Reading a nanobody interface on an iron-molybdenum cofactor protein

The surface this nanobody covers spans two helices and their neighboring loops, where small hydrophobic side chains lie among exposed backbone and acidic groups. It belongs to a Clostridiaceae dinitrogenase iron-molybdenum cofactor protein, possibly a single domain of it. All structures here are models, so every effect on binding is a prediction rather than a measurement.

Target sequence: MRIAVAVTGDIISDHFGHCENYQVFELENGEIIKEENHKNPGHAPGITPPIFVAGLNVEAAIGGTVGQGAVDVMKEAGVDVILGVSGDPRTAAKDYAAGKLSTDADAIKKCGNC

Starting nanobody: QVQLVETGGGLVQTGGSLRLSCKASGRTDSIRYVGWFRQAPGKERDFVAKIFWLTGSTTYADSVKGRFTISRDNASNMVYLLMNNLKPEDTAVYYCAAPAVLIDPYGNLYLNTYWGQGTQVTVSS

This is the structural model for those sequences.
């Protein structure tokens, strides 16, 4: 199981698309067996954060808030998008793997320019 | 870029079994997952099952859990849907699909979902 978490300042980022890094955790039997760190490429011609995350071969993406357009892209790639989450990235990844996380409906915002 | 070809549809009695196959070819290294979807007449296309290309992780719709099994052959780029204990409500056209993250000639990343042609499954009473 591979899970991406949007991270700023060593905690889960409030802004999924404007985080400093995407950390990827590989979990087996509820335990983290590998960690990767990927610098956020930002919004630039030819690349956006949701497409970048879709290319990381993750089953889920965790963060604070993001626009609906980014959710739609990641869902098409098969990524389960979990929003409204804060705190420690490793704890969130383990909680997702245990079936303990769900999306806060208010965390999905209508955004023309997120 | 990616081509998908489905086989294995047909007519089967209630309680019977059928195995669908999906052969992937082309840029198969770009595939995120392969999924099966189905569409009954007058209804929207529904998710059935998916298998992640890299990890082999599987997900099933609640309506097929315990009856259907998705698998991948490591040697052949084949994805299978084994359908056991079939019911009349499983009657539909079944499609395989593969979302892929690709690079265009200008260097841009993009997502595209490739679809097979569909195969009819009919479950008689």

Numbering runs sequentially along each chain, without an antibody scheme. Mutations always belong to the binder, and each mutant is built on and compared with the template, the leading design at that point.

If the p.Ile31Gly/p.Leu109Val mutant were made, would it be expected to lose grip on the target?

Result: Yes, its predicted grip loosens sharply, and no reliable complex emerges. In the template, CDR1 Ile31 only grazes target Asn57, while CDR3 Leu109 lies against target Ile47 and Ile51 and forms a backbone hydrogen bond with target Gly46. Valine may be too short for that hydrophobic patch, or glycine may slacken CDR1.

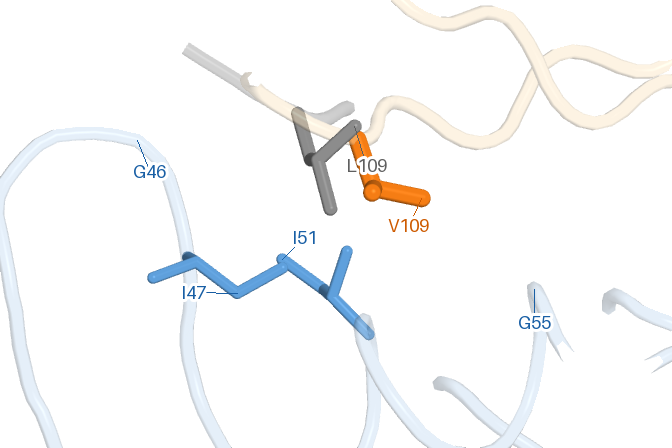
p.Leu109Val beside target Gly46, Ile47 and Ile51, with the old side chain gray, the new one orange and the target blue. The close-ups each come from a single predicted structure, whose polar contacts are dashed; the text goes by what most predictions agree on, which may be fewer bonds.

Is it correct to say that p.Arg32Asn/p.Leu54Phe/p.Leu111Ile outperforms the template in predicted binding?

Result: Incorrect; it underperforms. In CDR1, Asn32 trades arginine's hydrogen bonds to target Gly55 and Asn57 for one to the target's Ala77 backbone. CDR2 Phe54 touches target Asn57 as leucine did. CDR3 Ile111 gains target Ile51 but loses Ala77, and binder Thr113 loses its hydrogen bond to target Glu76, which may contribute to the decline.

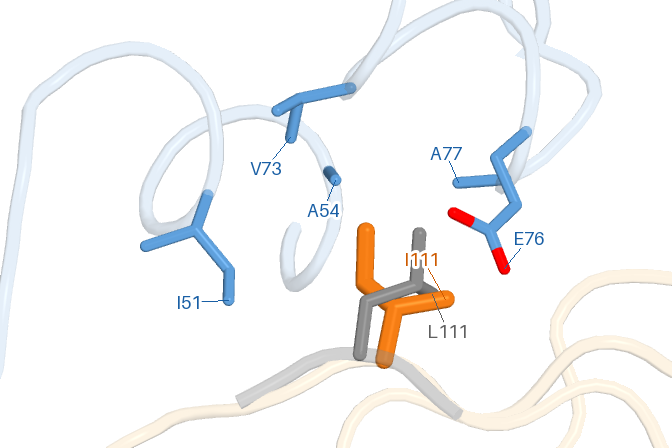
p.Leu111Ile with target Ile51, Val73, Glu76 and Ala77.

Is the nanobody a worse predicted binder after p.Arg32Asn/p.Phe52Tyr?

Result: No, it is predicted to bind better and becomes the template. Asn32 again gives up arginine's partners, now hydrogen bonding to the backbone of target Val58 and Ala77. In CDR2, Tyr52 keeps phenylalanine's contact with target Glu59 and forms a hydrogen bond to the target's Gly78 backbone. Binder Leu54 also reaches target Arg2. Polar groups plausibly suit this exposed backbone, though neither mutation can be credited alone.

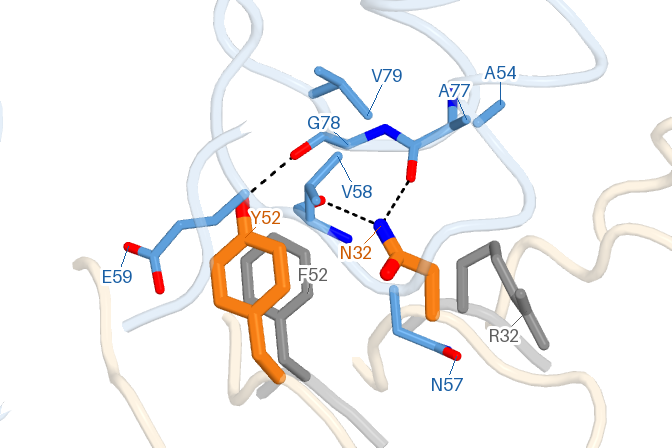
p.Arg32Asn/p.Phe52Tyr with target Val58, Glu59, Ala77 and Gly78.

Claim: p.Leu54Phe/p.Ser57Asn/p.Leu111Ala and the template are predicted to bind about equally. True or false?

Result: False; the mutant is predicted to bind better, and all three mutations carry forward. Phe54 retains target Arg2 and Asn57. The binder's own Asn57, in CDR2, keeps serine's hydrogen bond to target Glu59 and also rests against it. Ala111 still touches target Glu76 and Ala77.

Elsewhere, binder Asn32 gains a hydrogen bond to the target's Gly78 backbone as Tyr52 loses its own. Binder Pro99 reaches target Gly78 and binder Val101 reaches target Ile51, while binder Tyr33 leaves target Ala77. Perhaps the smaller alanine lets CDR3 settle closer.

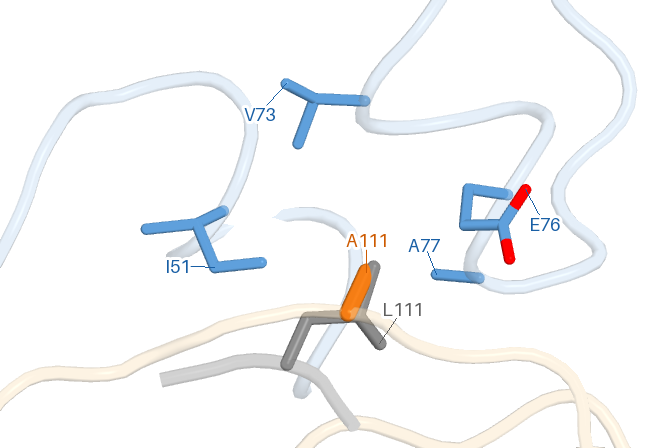
p.Leu111Ala with target Ile51, Val73, Glu76 and Ala77.

Would p.Phe54Asn/p.Ala100Lys be expected to loosen the nanobody's grip?

Result: Yes, greatly; the model finds no dependable placement. Asparagine removes the broad ring that lies against target Arg2 and Asn57. Lysine puts a long, charged chain in CDR3 where alanine just brushes target Ala77. Either could be responsible.

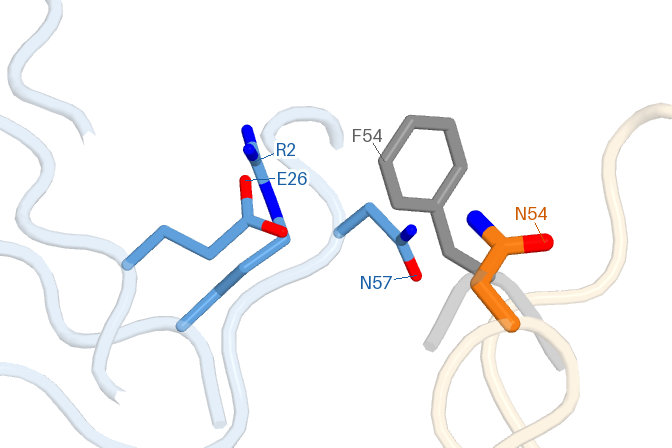
p.Phe54Asn with target Arg2, Glu26 and Asn57.

Is it correct that p.Asn108Gln/p.Tyr110Trp/p.Thr113Ala surpasses the template in modeled binding?

Result: Incorrect; it falls far short, with no trustworthy complex. Within the template's CDR3, Asn108 touches target Gly46, Tyr110 skims target Ile51, and Thr113 hydrogen bonds to target Glu76 through both backbone and side chain. Alanine lacks threonine's hydroxyl, a plausible cost, although the two enlarged neighbors may also interfere.

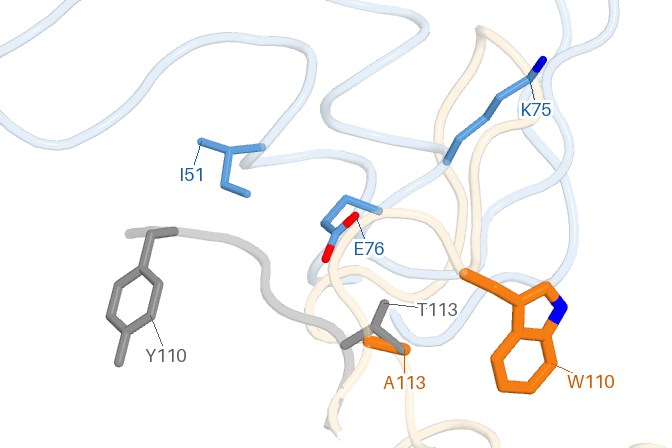
p.Tyr110Trp/p.Thr113Ala overlaid on the template's pose, with target Ile51, Lys75 and Glu76.

Does p.Phe54Glu/p.Val101Met make a worse predicted binder than the template?

Result: Yes, much worse, and its position on the target is uncertain. Glutamate might in principle pair with target Arg2, but it sacrifices the ring's contact surface. Val101 fits against target Ile51, Ala54 and Gly55, a shallow helical face that may not accommodate the longer methionine.

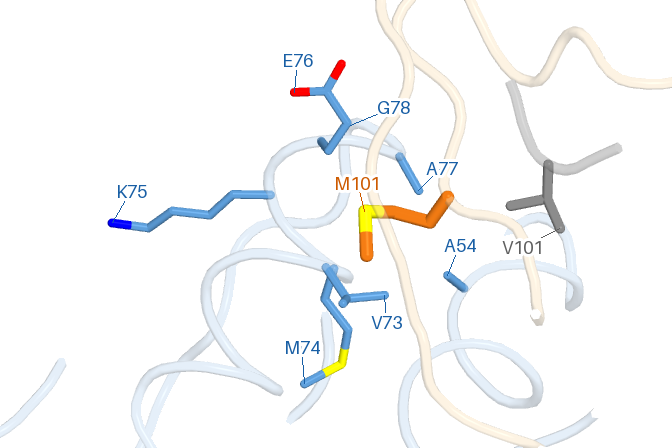
p.Val101Met overlaid on the template's pose, with target Ala54, Val73 and Ala77.

Claim: p.Pro99Val/p.Ala111Leu leaves predicted binding about unchanged. True or false?

Result: False; predicted binding is far worse, without a credible arrangement. Pro99 sits against target Ala77 and Gly78, with Ala111 beside target Glu76 and Ala77. Earlier templates accommodated Leu111, so suspicion leans toward the loss of proline's rigid ring, though leucine may no longer fit this template.

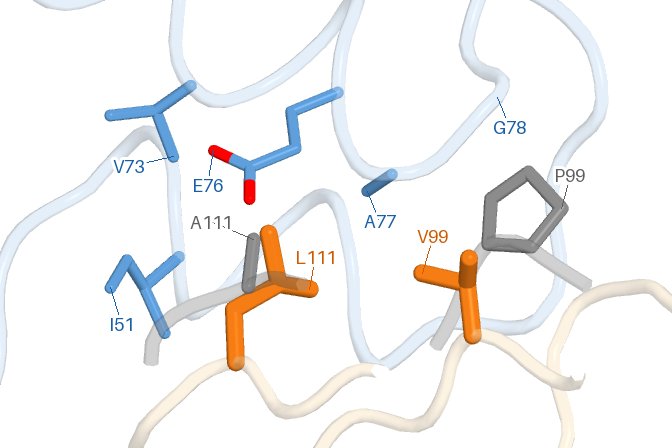
p.Pro99Val/p.Ala111Leu with target Val73, Glu76, Ala77 and Gly78.

If p.Pro99Asn/p.Asn112Lys were made, would its modeled grip weaken?

Result: Yes, severely, and no binding mode stands out. Asn112 in CDR3 only fringes target Glu76, so lysine could conceivably offer a salt bridge. Any such benefit may be outweighed by putting flexible, polar asparagine where proline meets target Ala77 and Gly78.

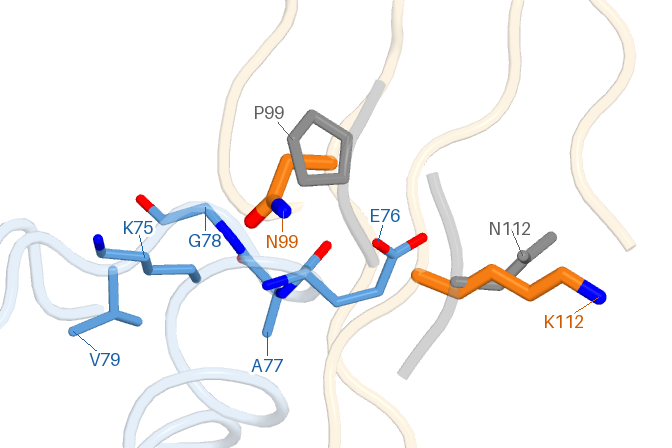
p.Pro99Asn/p.Asn112Lys overlaid on the template's pose, with target Glu76, Ala77 and Gly78.

Is it correct that p.Tyr33Phe/p.Tyr52Phe/p.Phe54Ile beats the template in predicted binding?

Result: Incorrect; it trails by a wide margin and cannot be placed reliably. The mutant removes hydroxyls from CDR1 Tyr33, beside target Gly78, and Tyr52, beside target Glu59. Neither tyrosine has an evident hydrogen bond to the target in the template, so the contacts do not explain a cost there. Branched isoleucine may fit target Arg2 and Asn57 less well than a flat ring.

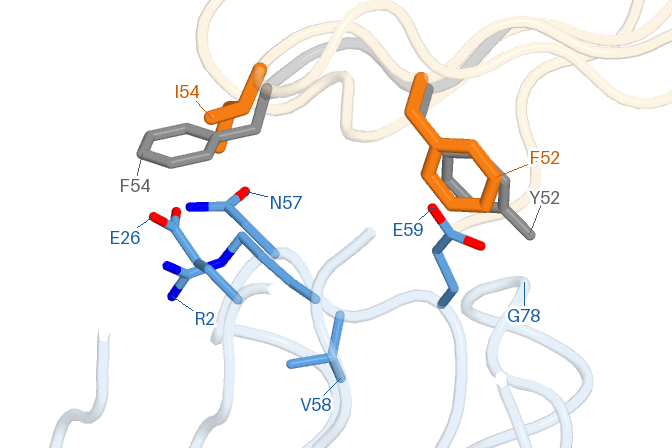
p.Tyr52Phe/p.Phe54Ile overlaid on the template's pose, with target Arg2, Asn57 and Glu59.

Is the nanobody predicted to bind worse after p.Tyr33Phe/p.Asn108Leu?

Result: Yes, it is predicted to bind worse. Phe33 still meets target Gly78 and Leu108 still meets target Gly46, so the contacts leave the decline unexplained. Both mutations remove polar groups, which may help with solvation or loop shape. Since this complex holds together, Phe33 alone probably does not account for the previous mutant's larger drop.

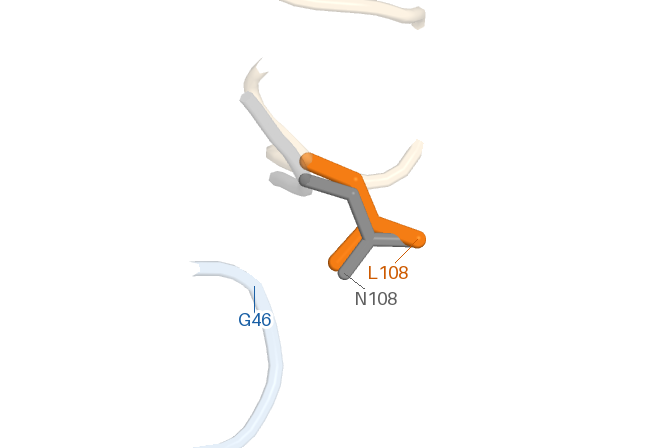
p.Asn108Leu beside target Gly46.

Claim: p.Ala100Gly/p.Leu109Tyr/p.Thr113Pro matches the template in predicted binding. True or false?

Result: False; it fares far worse, yielding no convincing complex. Proline removes both the hydroxyl and the backbone NH at position 113, where threonine bonds to target Glu76. Tyrosine may be too bulky for leucine's place against target Ile47 and Ile51, and glycine near target Ala77 adds flexibility.

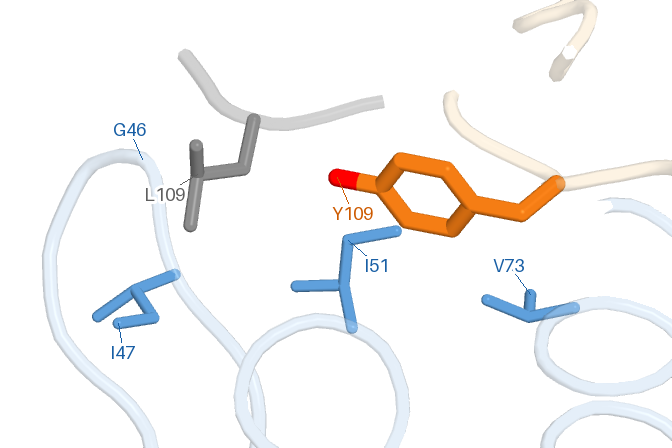
p.Leu109Tyr overlaid on the template's pose, with target Gly46, Ile47 and Ile51.

Would the p.Tyr33Arg/p.Asn112Ile mutant be expected to lose its hold?

Result: Yes, its predicted hold is far weaker and its placement unresolved. Arginine exchanges the ring lying against target Gly78 for a flexible, charged chain. Isoleucine puts a hydrophobic group near acidic target Glu76, which asparagine only brushes. Both are plausible mismatches.

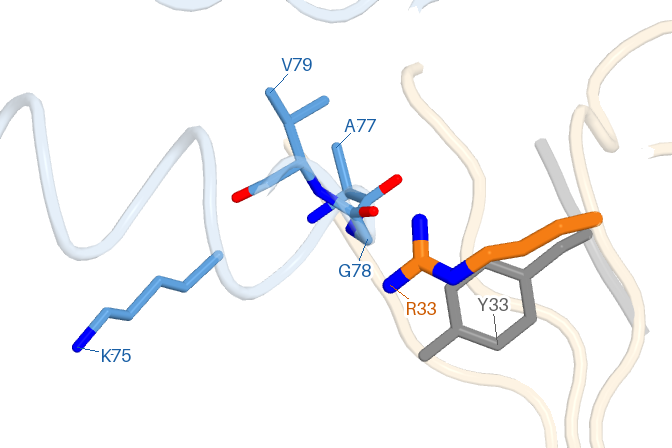
p.Tyr33Arg overlaid on the template's pose, with target Lys75, Ala77 and Gly78.

Is it correct to say that p.Phe54Gln/p.Pro99Trp/p.Thr113Tyr improves on the template's modeled binding?

Result: Incorrect; it lags far behind, with no settled orientation. Glutamine removes the ring beside target Arg2 and Asn57. Large aromatics replace compact Pro99 and Thr113, probably crowding the helix end at target Glu76 and Ala77.

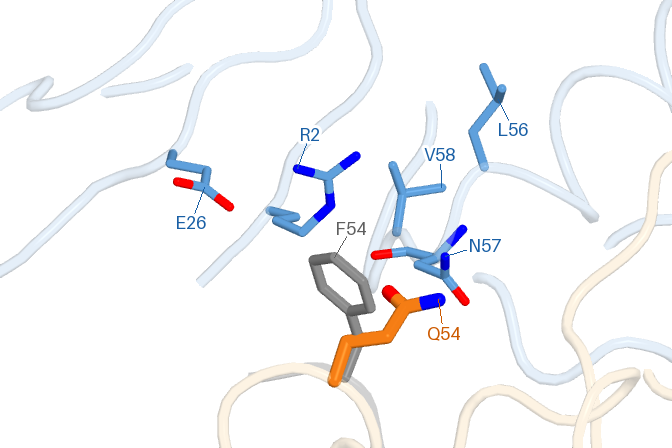
p.Phe54Gln overlaid on the template's pose, with target Arg2, Glu26 and Asn57.

Does p.Pro99Arg/p.Ala100Leu leave the nanobody a worse predicted binder?

Result: Yes, by a large margin, and the model offers no reliable complex. Both template residues are small and near target Ala77, with proline also touching target Gly78. Longer side chains may lack room, and arginine cannot constrain the loop as proline does.

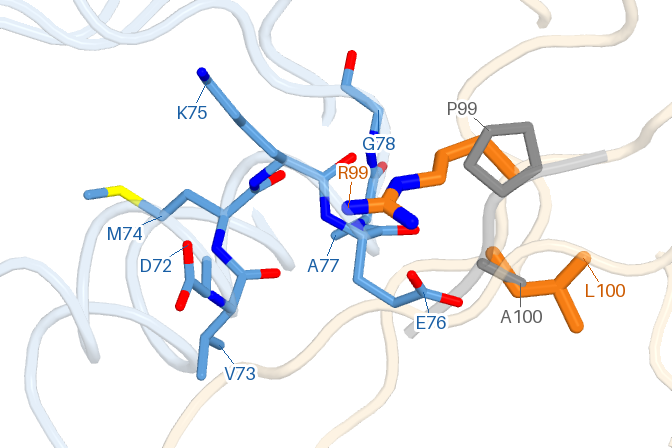
p.Pro99Arg/p.Ala100Leu overlaid on the template's pose, with target Glu76, Ala77 and Gly78.

Claim: p.Tyr33Arg/p.Pro99Tyr/p.Tyr110His and the template have about equal predicted binding. True or false?

Result: False; the mutant is far worse, with its docking in doubt. Tyr33 and Pro99 both meet target Gly78, so that spot is disturbed twice, while histidine alters a marginal contact with target Ile51. Every replacement of Pro99 accompanies a large drop, though always alongside other mutations.

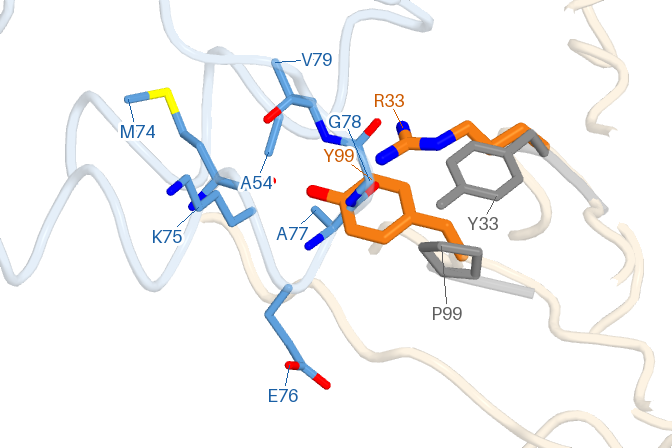
p.Tyr33Arg/p.Pro99Tyr overlaid on the template's pose, with target Glu76, Ala77 and Gly78.

The best design overall is the fourth mutant, which differs from the start by p.Arg32Asn/p.Phe52Tyr/p.Leu54Phe/p.Ser57Asn/p.Leu111Ala. It is predicted to bind far better than the starting nanobody, and its interface is modeled with confidence.

Final nanobody: QVQLVETGGGLVQTGGSLRLSCKASGRTDSINYVGWFRQAPGKERDFVAKIYWFTGNTTYADSVKGRFTISRDNASNMVYLLMNNLKPEDTAVYYCAAPAVLIDPYGNLYANTYWGQGTQVTVSS

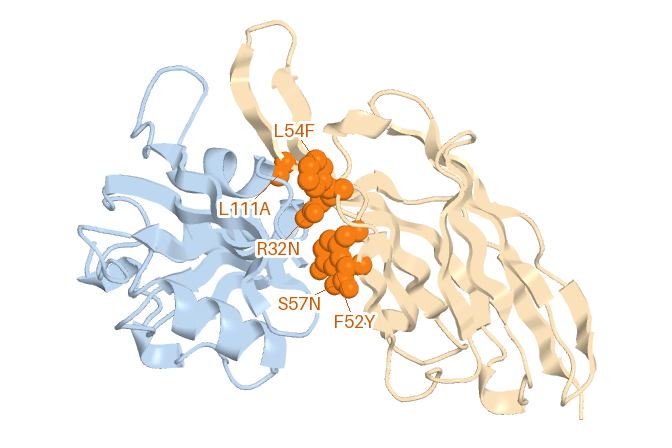
The whole final complex, with the target pale blue, the binder pale orange and side chains differing from the start as orange spheres.

What does this target want from a binder? The predictions favor compact polar side chains at its backbone and acidic groups: binder Asn32 for the backbone of target Val58, Ala77 and Gly78, binder Asn57 for target Glu59, and binder Thr113 for target Glu76. They favor aromatic rings at binder positions 33, 52 and 54, against target Gly78, Glu59 and the Arg2 and Asn57 pair, respectively.

In CDR3, they favor small residues along the target's helices, namely Pro99, Ala100, Val101 and Ala111, with Asn108 beside target Gly46 and Leu109 covering target Ile47 and Ile51. They argue against bulk or charge at binder positions 99 and 100, polar replacements for Phe54, and changes to Leu109 or Thr113. Because every mutant combines mutations, each preference for a single position remains an inference.